Designing an antibody Fv against a Bacillus tetraphosphatase

The target is the symmetrical bis(5'-nucleosyl)-tetraphosphatase from Bacillus, or possibly one domain of it.

Target sequence: MLYKEIYSFSPTGKIENDIKDFLLKYNQKPTYKHSIRVANEARKIAKMFYEDEEKAAIAGYLHDISAIFPNEVRIVVAEEFGIEILEEERKFPMIIHQKLSRVIAKEIFKVHDEETLNAICCHTTLRKHATKMDLVLFVADKIEWDQNGTPPYLVEVKKGLEKSLEHAAFAYISYLWDRKDTLKVLHPWLEDAYWQLKEIVE

Starting Fv, heavy chain (HC) and light chain (LC): VH: QVQLVQSGAEVKKPGASVKVSCKASGYIFEDYYIHWVRQAPGQGLEWMGYIIIMFDFRKYNEKFKGKATMTSDTSASTAYMELSSLRSDDTAVYYCARMDVSSDDDTVYWGQGTTVTVSS VL: DIVMTQSPSTLSASVGDRVTITCKASQSIDEFVAWYQQKPGKAPKLLISDSDKLTSGVPSRFSGSGSGTEFTLTISSLQPDDFATYFCQQDLSAEVTFGQGTKLEIK

Folding the sequences together gives this model.
Amino acid sequence: MLYKEIYSFSPTGKIENDIKDFLLKYNQKPTYKHSIRVANEARKIAKMFYEDEEKAAIAGYLHDISAIFPNEVRIVVAEEFGIEILEEERKFPMIIHQKLSRVIAKEIFKVHDEETLNAICCHTTLRKHATKMDLVLFVADKIEWDQNGTPPYLVEVKKGLEKSLEHAAFAYISYLWDRKDTLKVLHPWLEDAYWQLKEIVE
Amino acid sequence: QVQLVQSGAEVKKPGASVKVSCKASGYIFEDYYIHWVRQAPGQGLEWMGYIIIMFDFRKYNEKFKGKATMTSDTSASTAYMELSSLRSDDTAVYYCARMDVSSDDDTVYWGQGTTVTVSS
Amino acid sequence: DIVMTQSPSTLSASVGDRVTITCKASQSIDEFVAWYQQKPGKAPKLLISDSDKLTSGVPSRFSGSGSGTEFTLTISSLQPDDFATYFCQQDLSAEVTFGQGTKLEIK
Repeated sequence: MLYKEIYSFSPTGKIENDIKDFLLKYNQKPTYKHSIRVANEARKIAKMFYEDEEKAAIAGYLHDISAIFPNEVRIVVAEEFGIEILEEERKFPMIIHQKLSRVIAKEIFKVHDEETLNAICCHTTLRKHATKMDLVLFVADKIEWDQNGTPPYLVEVKKGLEKSLEHAAFAYISYLWDRKDTLKVLHPWLEDAYWQLKEIVE
Repeated sequence: QVQLVQSGAEVKKPGASVKVSCKASGYIFEDYYIHWVRQAPGQGLEWMGYIIIMFDFRKYNEKFKGKATMTSDTSASTAYMELSSLRSDDTAVYYCARMDVSSDDDTVYWGQGTTVTVSS
Repeated sequence: DIVMTQSPSTLSASVGDRVTITCKASQSIDEFVAWYQQKPGKAPKLLISDSDKLTSGVPSRFSGSGSGTEFTLTISSLQPDDFATYFCQQDLSAEVTFGQGTKLEIK
């Protein structure tokens, strides 16, 4: 396996330092900064909704840990990990990072909590029947986005947080849905989440 | 000790090719990027691209696409950069470098440089 | 491309002087600036990473500061060994860029 060298990484258990060492080794400085911001935001949102703050922070720290893989290799790496790849993900391999990050979190960083792993696995697209932890991480990631400037949807997401996690997540998904003609792909998990959240919040 | 040792100086005619080698030692070669940087006489440093050894993946500065080809041989712990269709303005010192800084290793490592001279 | 602009391009100074070299980025790069020293015929040597982190073995008279778009390298009291060319580098990602360089010459 060409990618087994990443398994030589030995986490110390101090997760903030461990992700720094891992991501900077592979020149992913913006991802490291983004992961810290998302972890801090996820912790805040978890506290607000009486969810496990430490699980939320761990999910935030690790949600983009697969950024070490260039987009060009993500299909090959996912196949070597035995990950099911959807047609939409073959068209736009960037989305595979959520599934790859779950694998790295479990196998390299030794995260065993399925609630945390599942939140990581759908943090970009969400999913139907999303748990509260899925929603915490999803919303935190969209608030502390990895682009310059203020997210265009930020005001509506924060208004949604005053009501519920579901209202906040739907504020973001609705923003995308209204603009779906501009998306490279419409991921089936995101579509499922849209319709389910619409029923919940409307 | 981490070292990058490059092949010796080359003198070439316009239109020829040259292949510069960069042999790494003192670390796990596959774990790190190798960057290539050139410096024309009296000029600054110019980034040419990198190779991610682990993934056999290359990213070139747009200026050098079609001019430079970066490869590696993991069994020899050696990176290569080939320049094709040489012109006089390709005359420069060419460096390989490992530029990753971490909590365990707070410095970078440069090869000694390879002078390529292109003259008719 | 992130453009790094250094100033001055040439600086004349005497042993014992305090000198400052400035580097401006065309966009925010947070703290992700490195500073290098290069002597004629030699590869560059890393002095400072992450804007202000002095590399092991580099004399404490070298210091760096800045974040966002403006960064400085300061040498508090020049020594004869410090006459060289200095480069800033952004390394926000692996697609790095260098400033044009500052040649520090003896007055």

The site spans helices and loops in three stretches of the target: Leu2 to Ile6, the lysine-rich Asp21 to Lys33, and the mostly nonpolar Ile68 to Val73. Binder residues are marked HC or LC, unmarked residues are the target's, and numbering is sequential along each chain.

All structures and binding outcomes here are computed, not measured. Each candidate makes one swap in the incumbent, the best design so far, and is compared with it.

What happens to binding when HC F57Y is introduced?

Prediction: Binding decreases. HC Phe57, in CDR-H2, rests against Pro70 and Glu72. Tyrosine adds only a hydroxyl, but this candidate cannot be placed reliably on the target, so the cause is unclear.

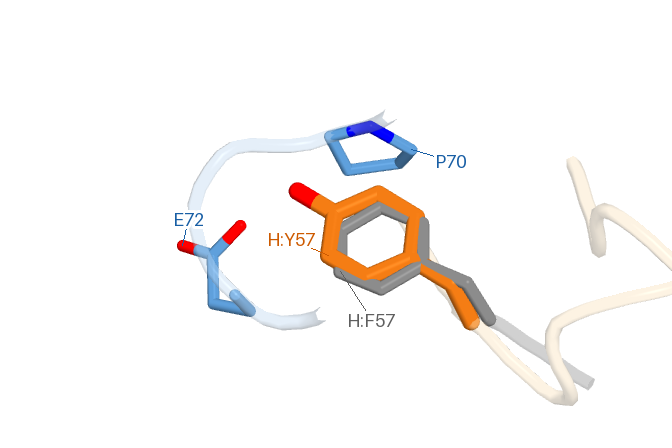
HC F57Y beside Pro70 and Glu72, with the old side chain gray, the new one orange and target residues blue. These views use one predicted model apiece and draw its polar contacts as dashes; the discussion ignores those that don't recur across predictions.

True or false: with HC M54L, the Fv no longer binds as well as the incumbent?

Prediction: True, it binds less well. HC Met54, in CDR-H2, lies against Glu5, Ile6 and Tyr26. The leucine candidate's pose is uncertain, but a branched side chain may fit here less easily than flexible methionine.

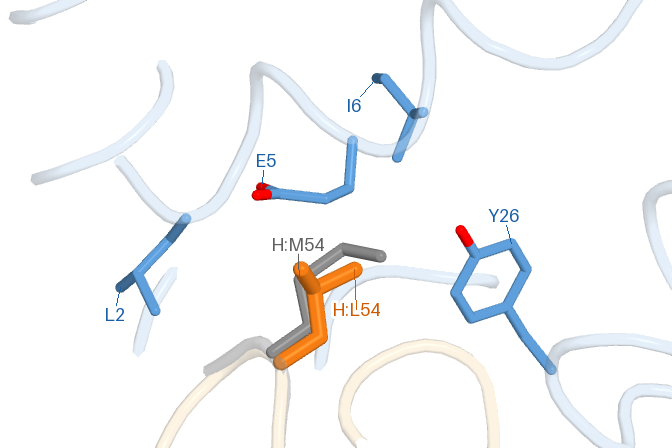
HC M54L with Leu2, Glu5, Ile6 and Tyr26.

Is LC L92Q a help, a hindrance, or neither for binding?

Prediction: A hindrance. LC Leu92, in CDR-L3, contacts Pro30. No dependable structure emerges with glutamine, whose polar amide is probably a poorer partner for the nonpolar proline ring.

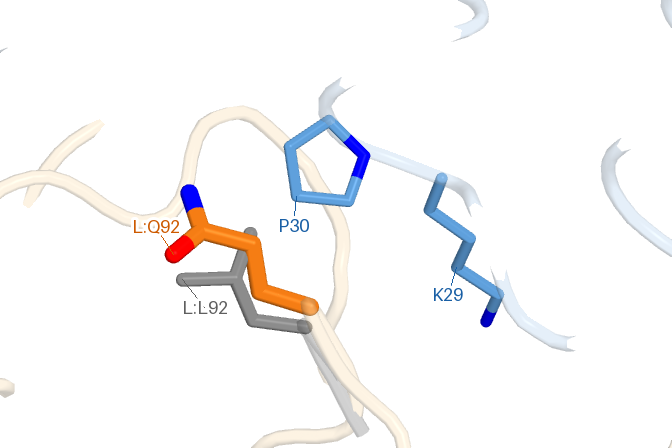
LC L92Q with Lys29 and Pro30.

Suppose the swap is HC I52W. How does binding respond?

Prediction: Binding decreases. HC Ile52, in CDR-H2, only grazes Pro70. Tryptophan may be too bulky for this spot, although the modelled complex is too uncertain to show that.

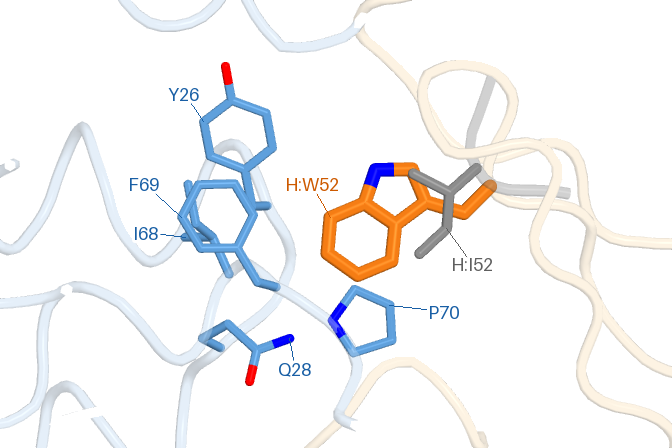
HC I52W with Tyr26, Gln28, Ile68, Phe69 and Pro70.

True or false: LC E31D weakens binding?

Prediction: True. LC Glu31, in CDR-L1, forms a salt bridge with Lys33. Aspartate keeps the charge but is one carbon shorter, so reach may matter. There is no trustworthy pose to confirm it.

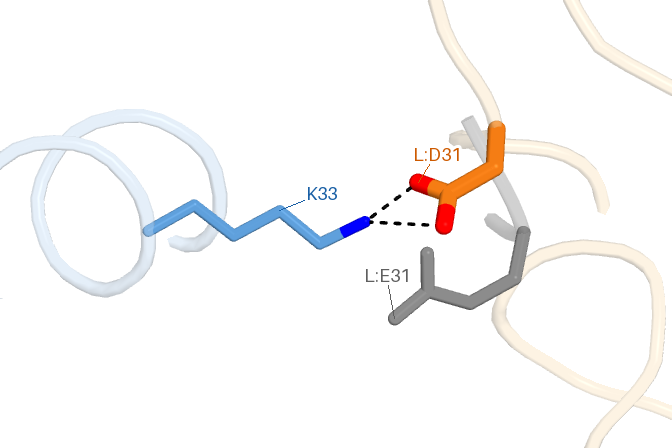
LC E31D with Lys33.

What is the verdict on HC D100Q: help, hindrance, or neither?

Prediction: A help. HC Asp100, in CDR-H3, only brushes Lys25 and Asn27, whereas glutamine hydrogen-bonds to the Lys25 backbone and settles against Asn27. Its extra length and ability to donate a hydrogen bond likely explain the gain. This candidate replaces the starting design as the incumbent.

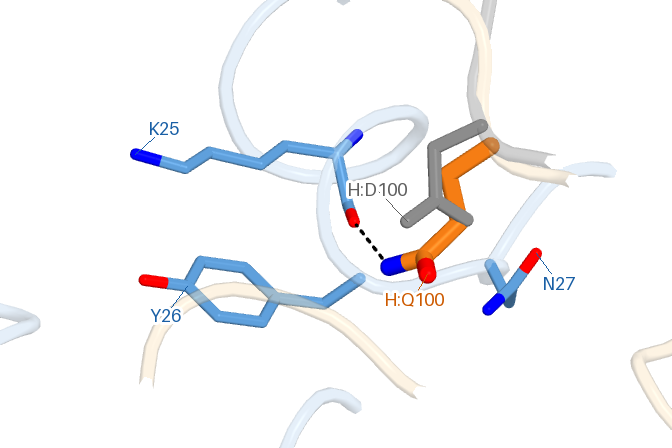
HC D100Q with Lys25, Tyr26 and Asn27.

What happens to binding with HC I52H?

Prediction: Binding decreases sharply. The light touch of HC Ile52 on Pro70 hardly explains so large a loss, and the new pose is unresolved. Both ring-bearing replacements fare worse, so isoleucine's aliphatic shape may help support its loop.

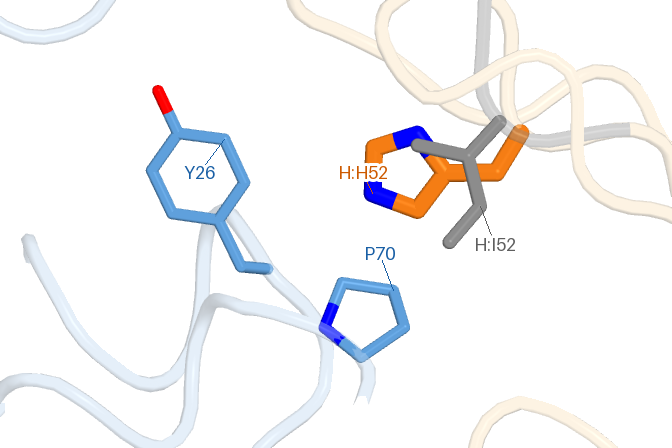
HC I52H with Tyr26 and Pro70.

True or false: with HC V101P, binding falls below the incumbent's?

Prediction: True, far below. HC Val101, in CDR-H3, has only a glancing contact with Leu24. Proline makes no lasting target contact, and the hydrogen bond from HC Ser103 to Asp21 disappears. Proline's constrained backbone may reshape the loop.

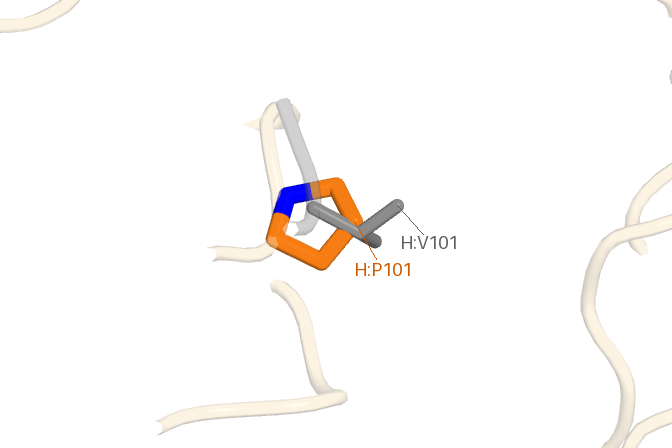
HC V101P, with no target residue near enough to draw.

Does LC F32L help binding, hinder it, or do neither?

Prediction: It hinders greatly. LC Phe32, in CDR-L1, lies against Lys29 and Lys33. The leucine candidate has no reliable placement, but a flat aromatic face plausibly suits the long lysine side chains better than a smaller, branched group.

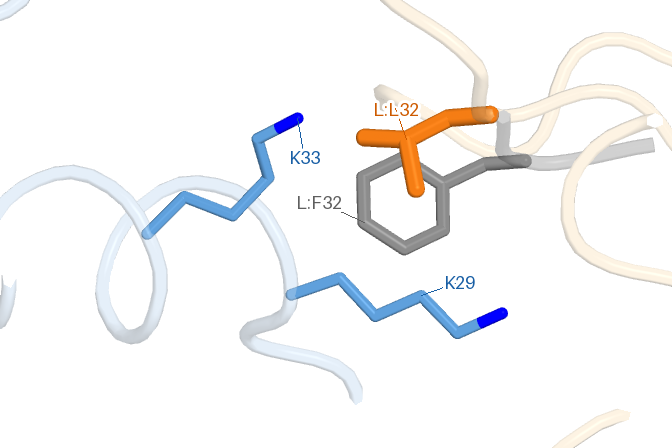
LC F32L with Lys29 and Lys33.

A candidate carries HC D31G. What happens to binding?

Prediction: Binding increases. HC Asp31, in CDR-H1, touches Lys25 and forms a salt bridge with it, but also sits near negatively charged Glu5. Glycine merely skims Glu5, Lys25 and Tyr26, and in this model HC Glu30 is no longer close to Glu5 either. Reduced repulsion may outweigh the lost salt bridge. The swap is carried forward.

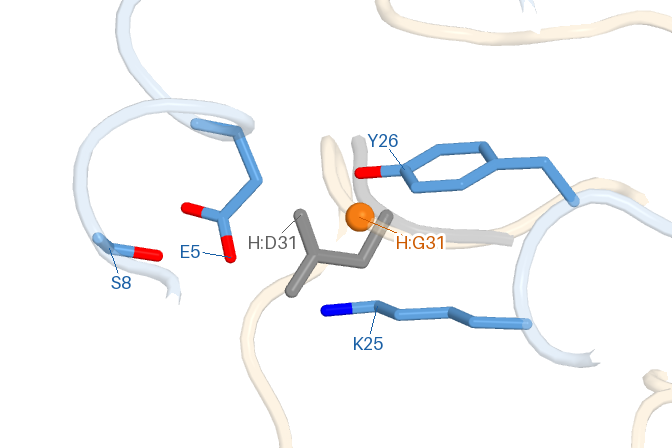
HC D31G with Glu5, Ser8, Lys25 and Tyr26.

True or false: HC I28S leaves the Fv binding less well?

Prediction: False; it binds better now. HC Ile28, in CDR-H1, puts a nonpolar side chain against Glu5. Serine hydrogen-bonds to that glutamate, and its hydroxyl is probably the more suitable neighbor for a charged group. This candidate becomes the incumbent.

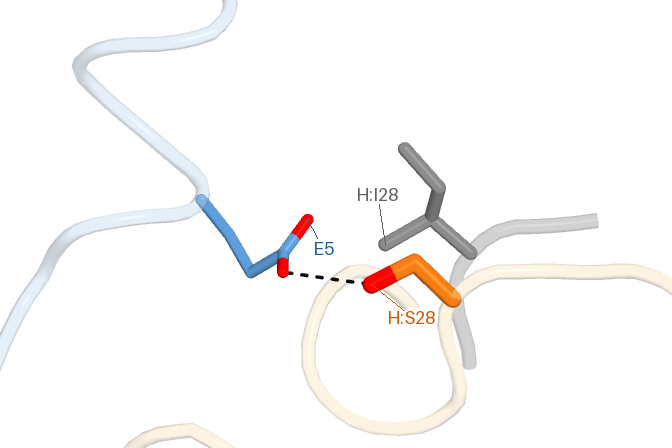
HC I28S with Glu5.

Is HC E30T a help, a hindrance, or neither?

Prediction: A hindrance. In the incumbent, HC Glu30 of CDR-H1 again lies near the like charge of Glu5. Threonine replaces that pairing with a hydrogen bond, which looks favorable, so the contacts do not explain the loss.

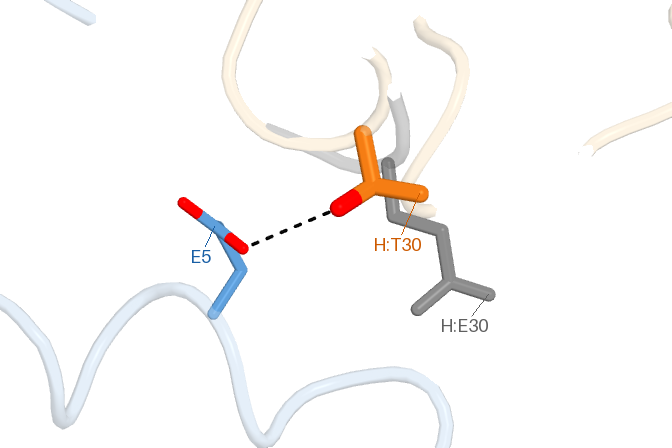
HC E30T with Glu5.

How does binding respond to HC F55V?

Prediction: Binding drops steeply. HC Phe55, in CDR-H2, nestles among Tyr3, Phe69, Pro70 and Val73. Valine keeps Phe69 and Val73 but loses Tyr3 and Pro70, and seems too small to span the patch. A new salt bridge from LC Asp50 to Lys29 does not make up the difference.

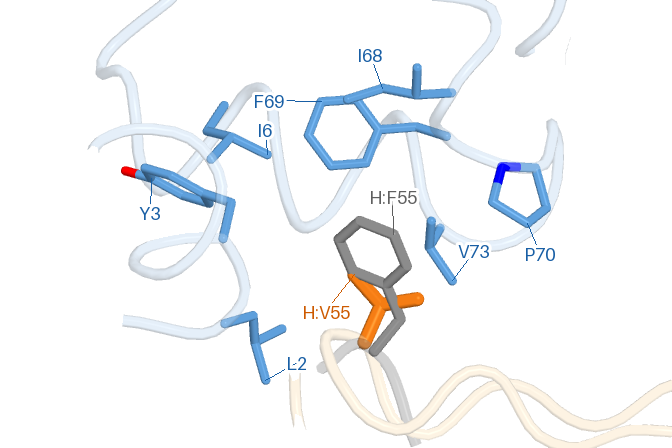
HC F55V with target residues including Tyr3, Phe69, Pro70 and Val73.

True or false: with HC F55K, the Fv no longer matches the incumbent?

Prediction: True, it binds far less well. The phenylalanine ring that covers Tyr3, Phe69, Pro70 and Val73 is gone, and no convincing pose results. This nonpolar patch probably accommodates lysine's charge poorly.

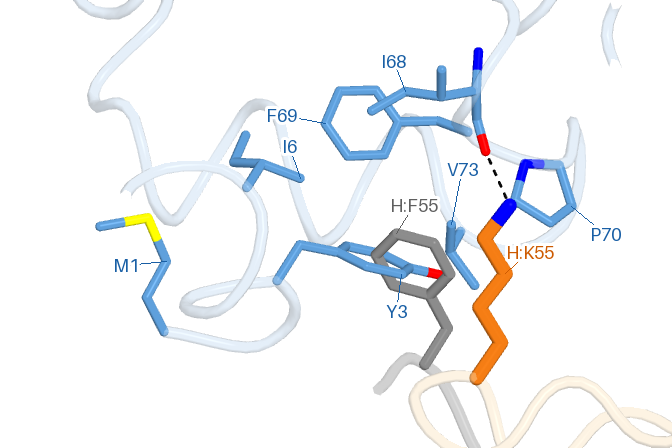
HC F55K with target residues including Tyr3, Ile6, Phe69, Pro70 and Val73.

What is the verdict on LC F32D: help, hindrance, or neither?

Prediction: A large hindrance. Where LC Phe32 lies along Lys29 and Lys33, aspartate forms salt bridges with both but stays snug only against Lys29. Elsewhere, LC Asp50 gains a salt bridge to Lys29 and HC Gln100 gains contact with Asn27, while LC Asp91 loses its backbone hydrogen bond to Lys29. Together with the leucine result, this suggests that the ring matters more than added charge pairing.

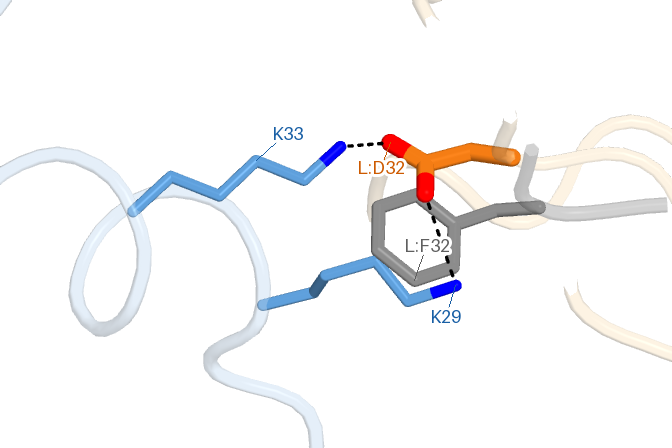
LC F32D with Lys29 and Lys33.

What happens to binding when HC D104E is introduced?

Prediction: Binding stays about the same. Neither acidic side chain holds a steady contact with the target from this CDR-H3 position, which may be why length matters little. The incumbent stays.

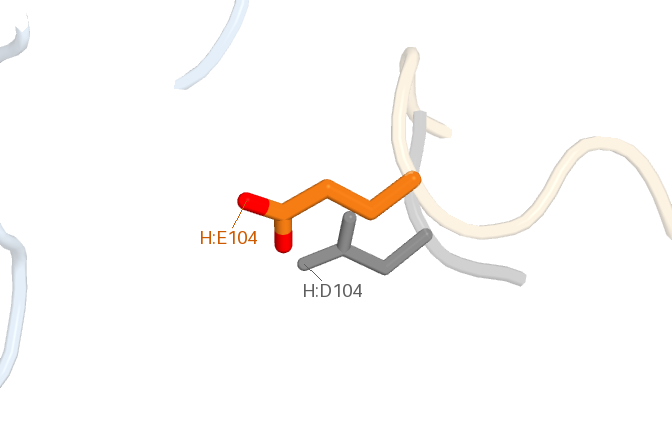
HC D104E, with no target residue near enough to draw.

True or false: HC F57Y, made in the present incumbent, weakens binding?

Prediction: False; it binds about as well. HC Phe57 now contacts Pro70, Glu72 and Val73. Tyrosine keeps the first two, loses Val73 and adds a hydrogen bond to Glu72, perhaps an even trade. The contacts leave open why the same swap hurts the starting design. It is not kept.

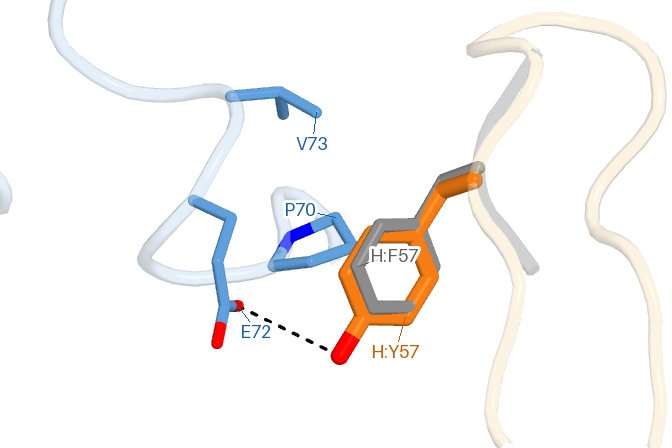
HC F57Y with Pro70, Glu72 and Val73.

The best design overall carries HC D100Q, HC D31G and HC I28S. It is predicted to bind far better than the start, and its interface is modelled with confidence.

Final Fv: VH: QVQLVQSGAEVKKPGASVKVSCKASGYSFEGYYIHWVRQAPGQGLEWMGYIIIMFDFRKYNEKFKGKATMTSDTSASTAYMELSSLRSDDTAVYYCARMQVSSDDDTVYWGQGTTVTVSS VL: DIVMTQSPSTLSASVGDRVTITCKASQSIDEFVAWYQQKPGKAPKLLISDSDKLTSGVPSRFSGSGSGTEFTLTISSLQPDDFATYFCQQDLSAEVTFGQGTKLEIK

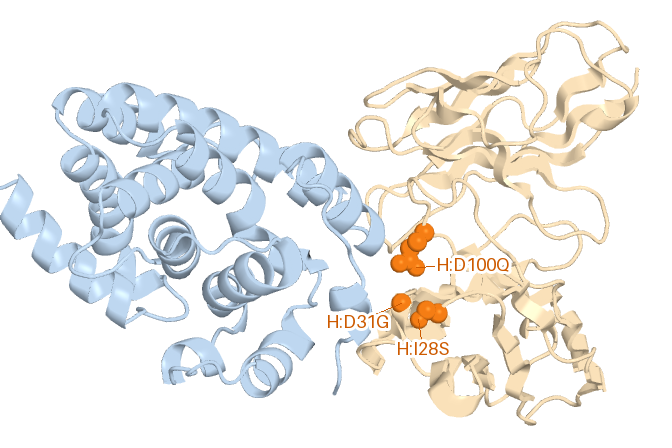
The whole final complex, with the target pale blue, the binder pale orange and side chains that differ from the start as orange spheres.

On the heavy chain, the predictions favor a nonpolar CDR-H2: aromatic HC Phe55 across Tyr3, Phe69, Pro70 and Val73, HC Ile52 and HC Phe57 against Pro70, and flexible HC Met54 against Tyr3, Ile6 and Tyr26. Near Glu5 they favor small, uncharged residues, HC Ser28 and HC Gly31, although HC Glu30 does better than threonine. HC Gln100 supplies a hydrogen bond to the target's backbone, as does the untested HC Tyr33.

On the light chain, they favor aromatic LC Phe32 against Lys29 and Lys33, the longer acid LC Glu31 for Lys33, and nonpolar LC Leu92 on Pro30. LC Asp30 and LC Asp91, both untested, add salt bridges to those lysines. The predictions argue against trading HC Phe55 or LC Phe32 for smaller or charged side chains, replacing HC Ile52 with tryptophan or histidine, or putting proline in place of HC Val101.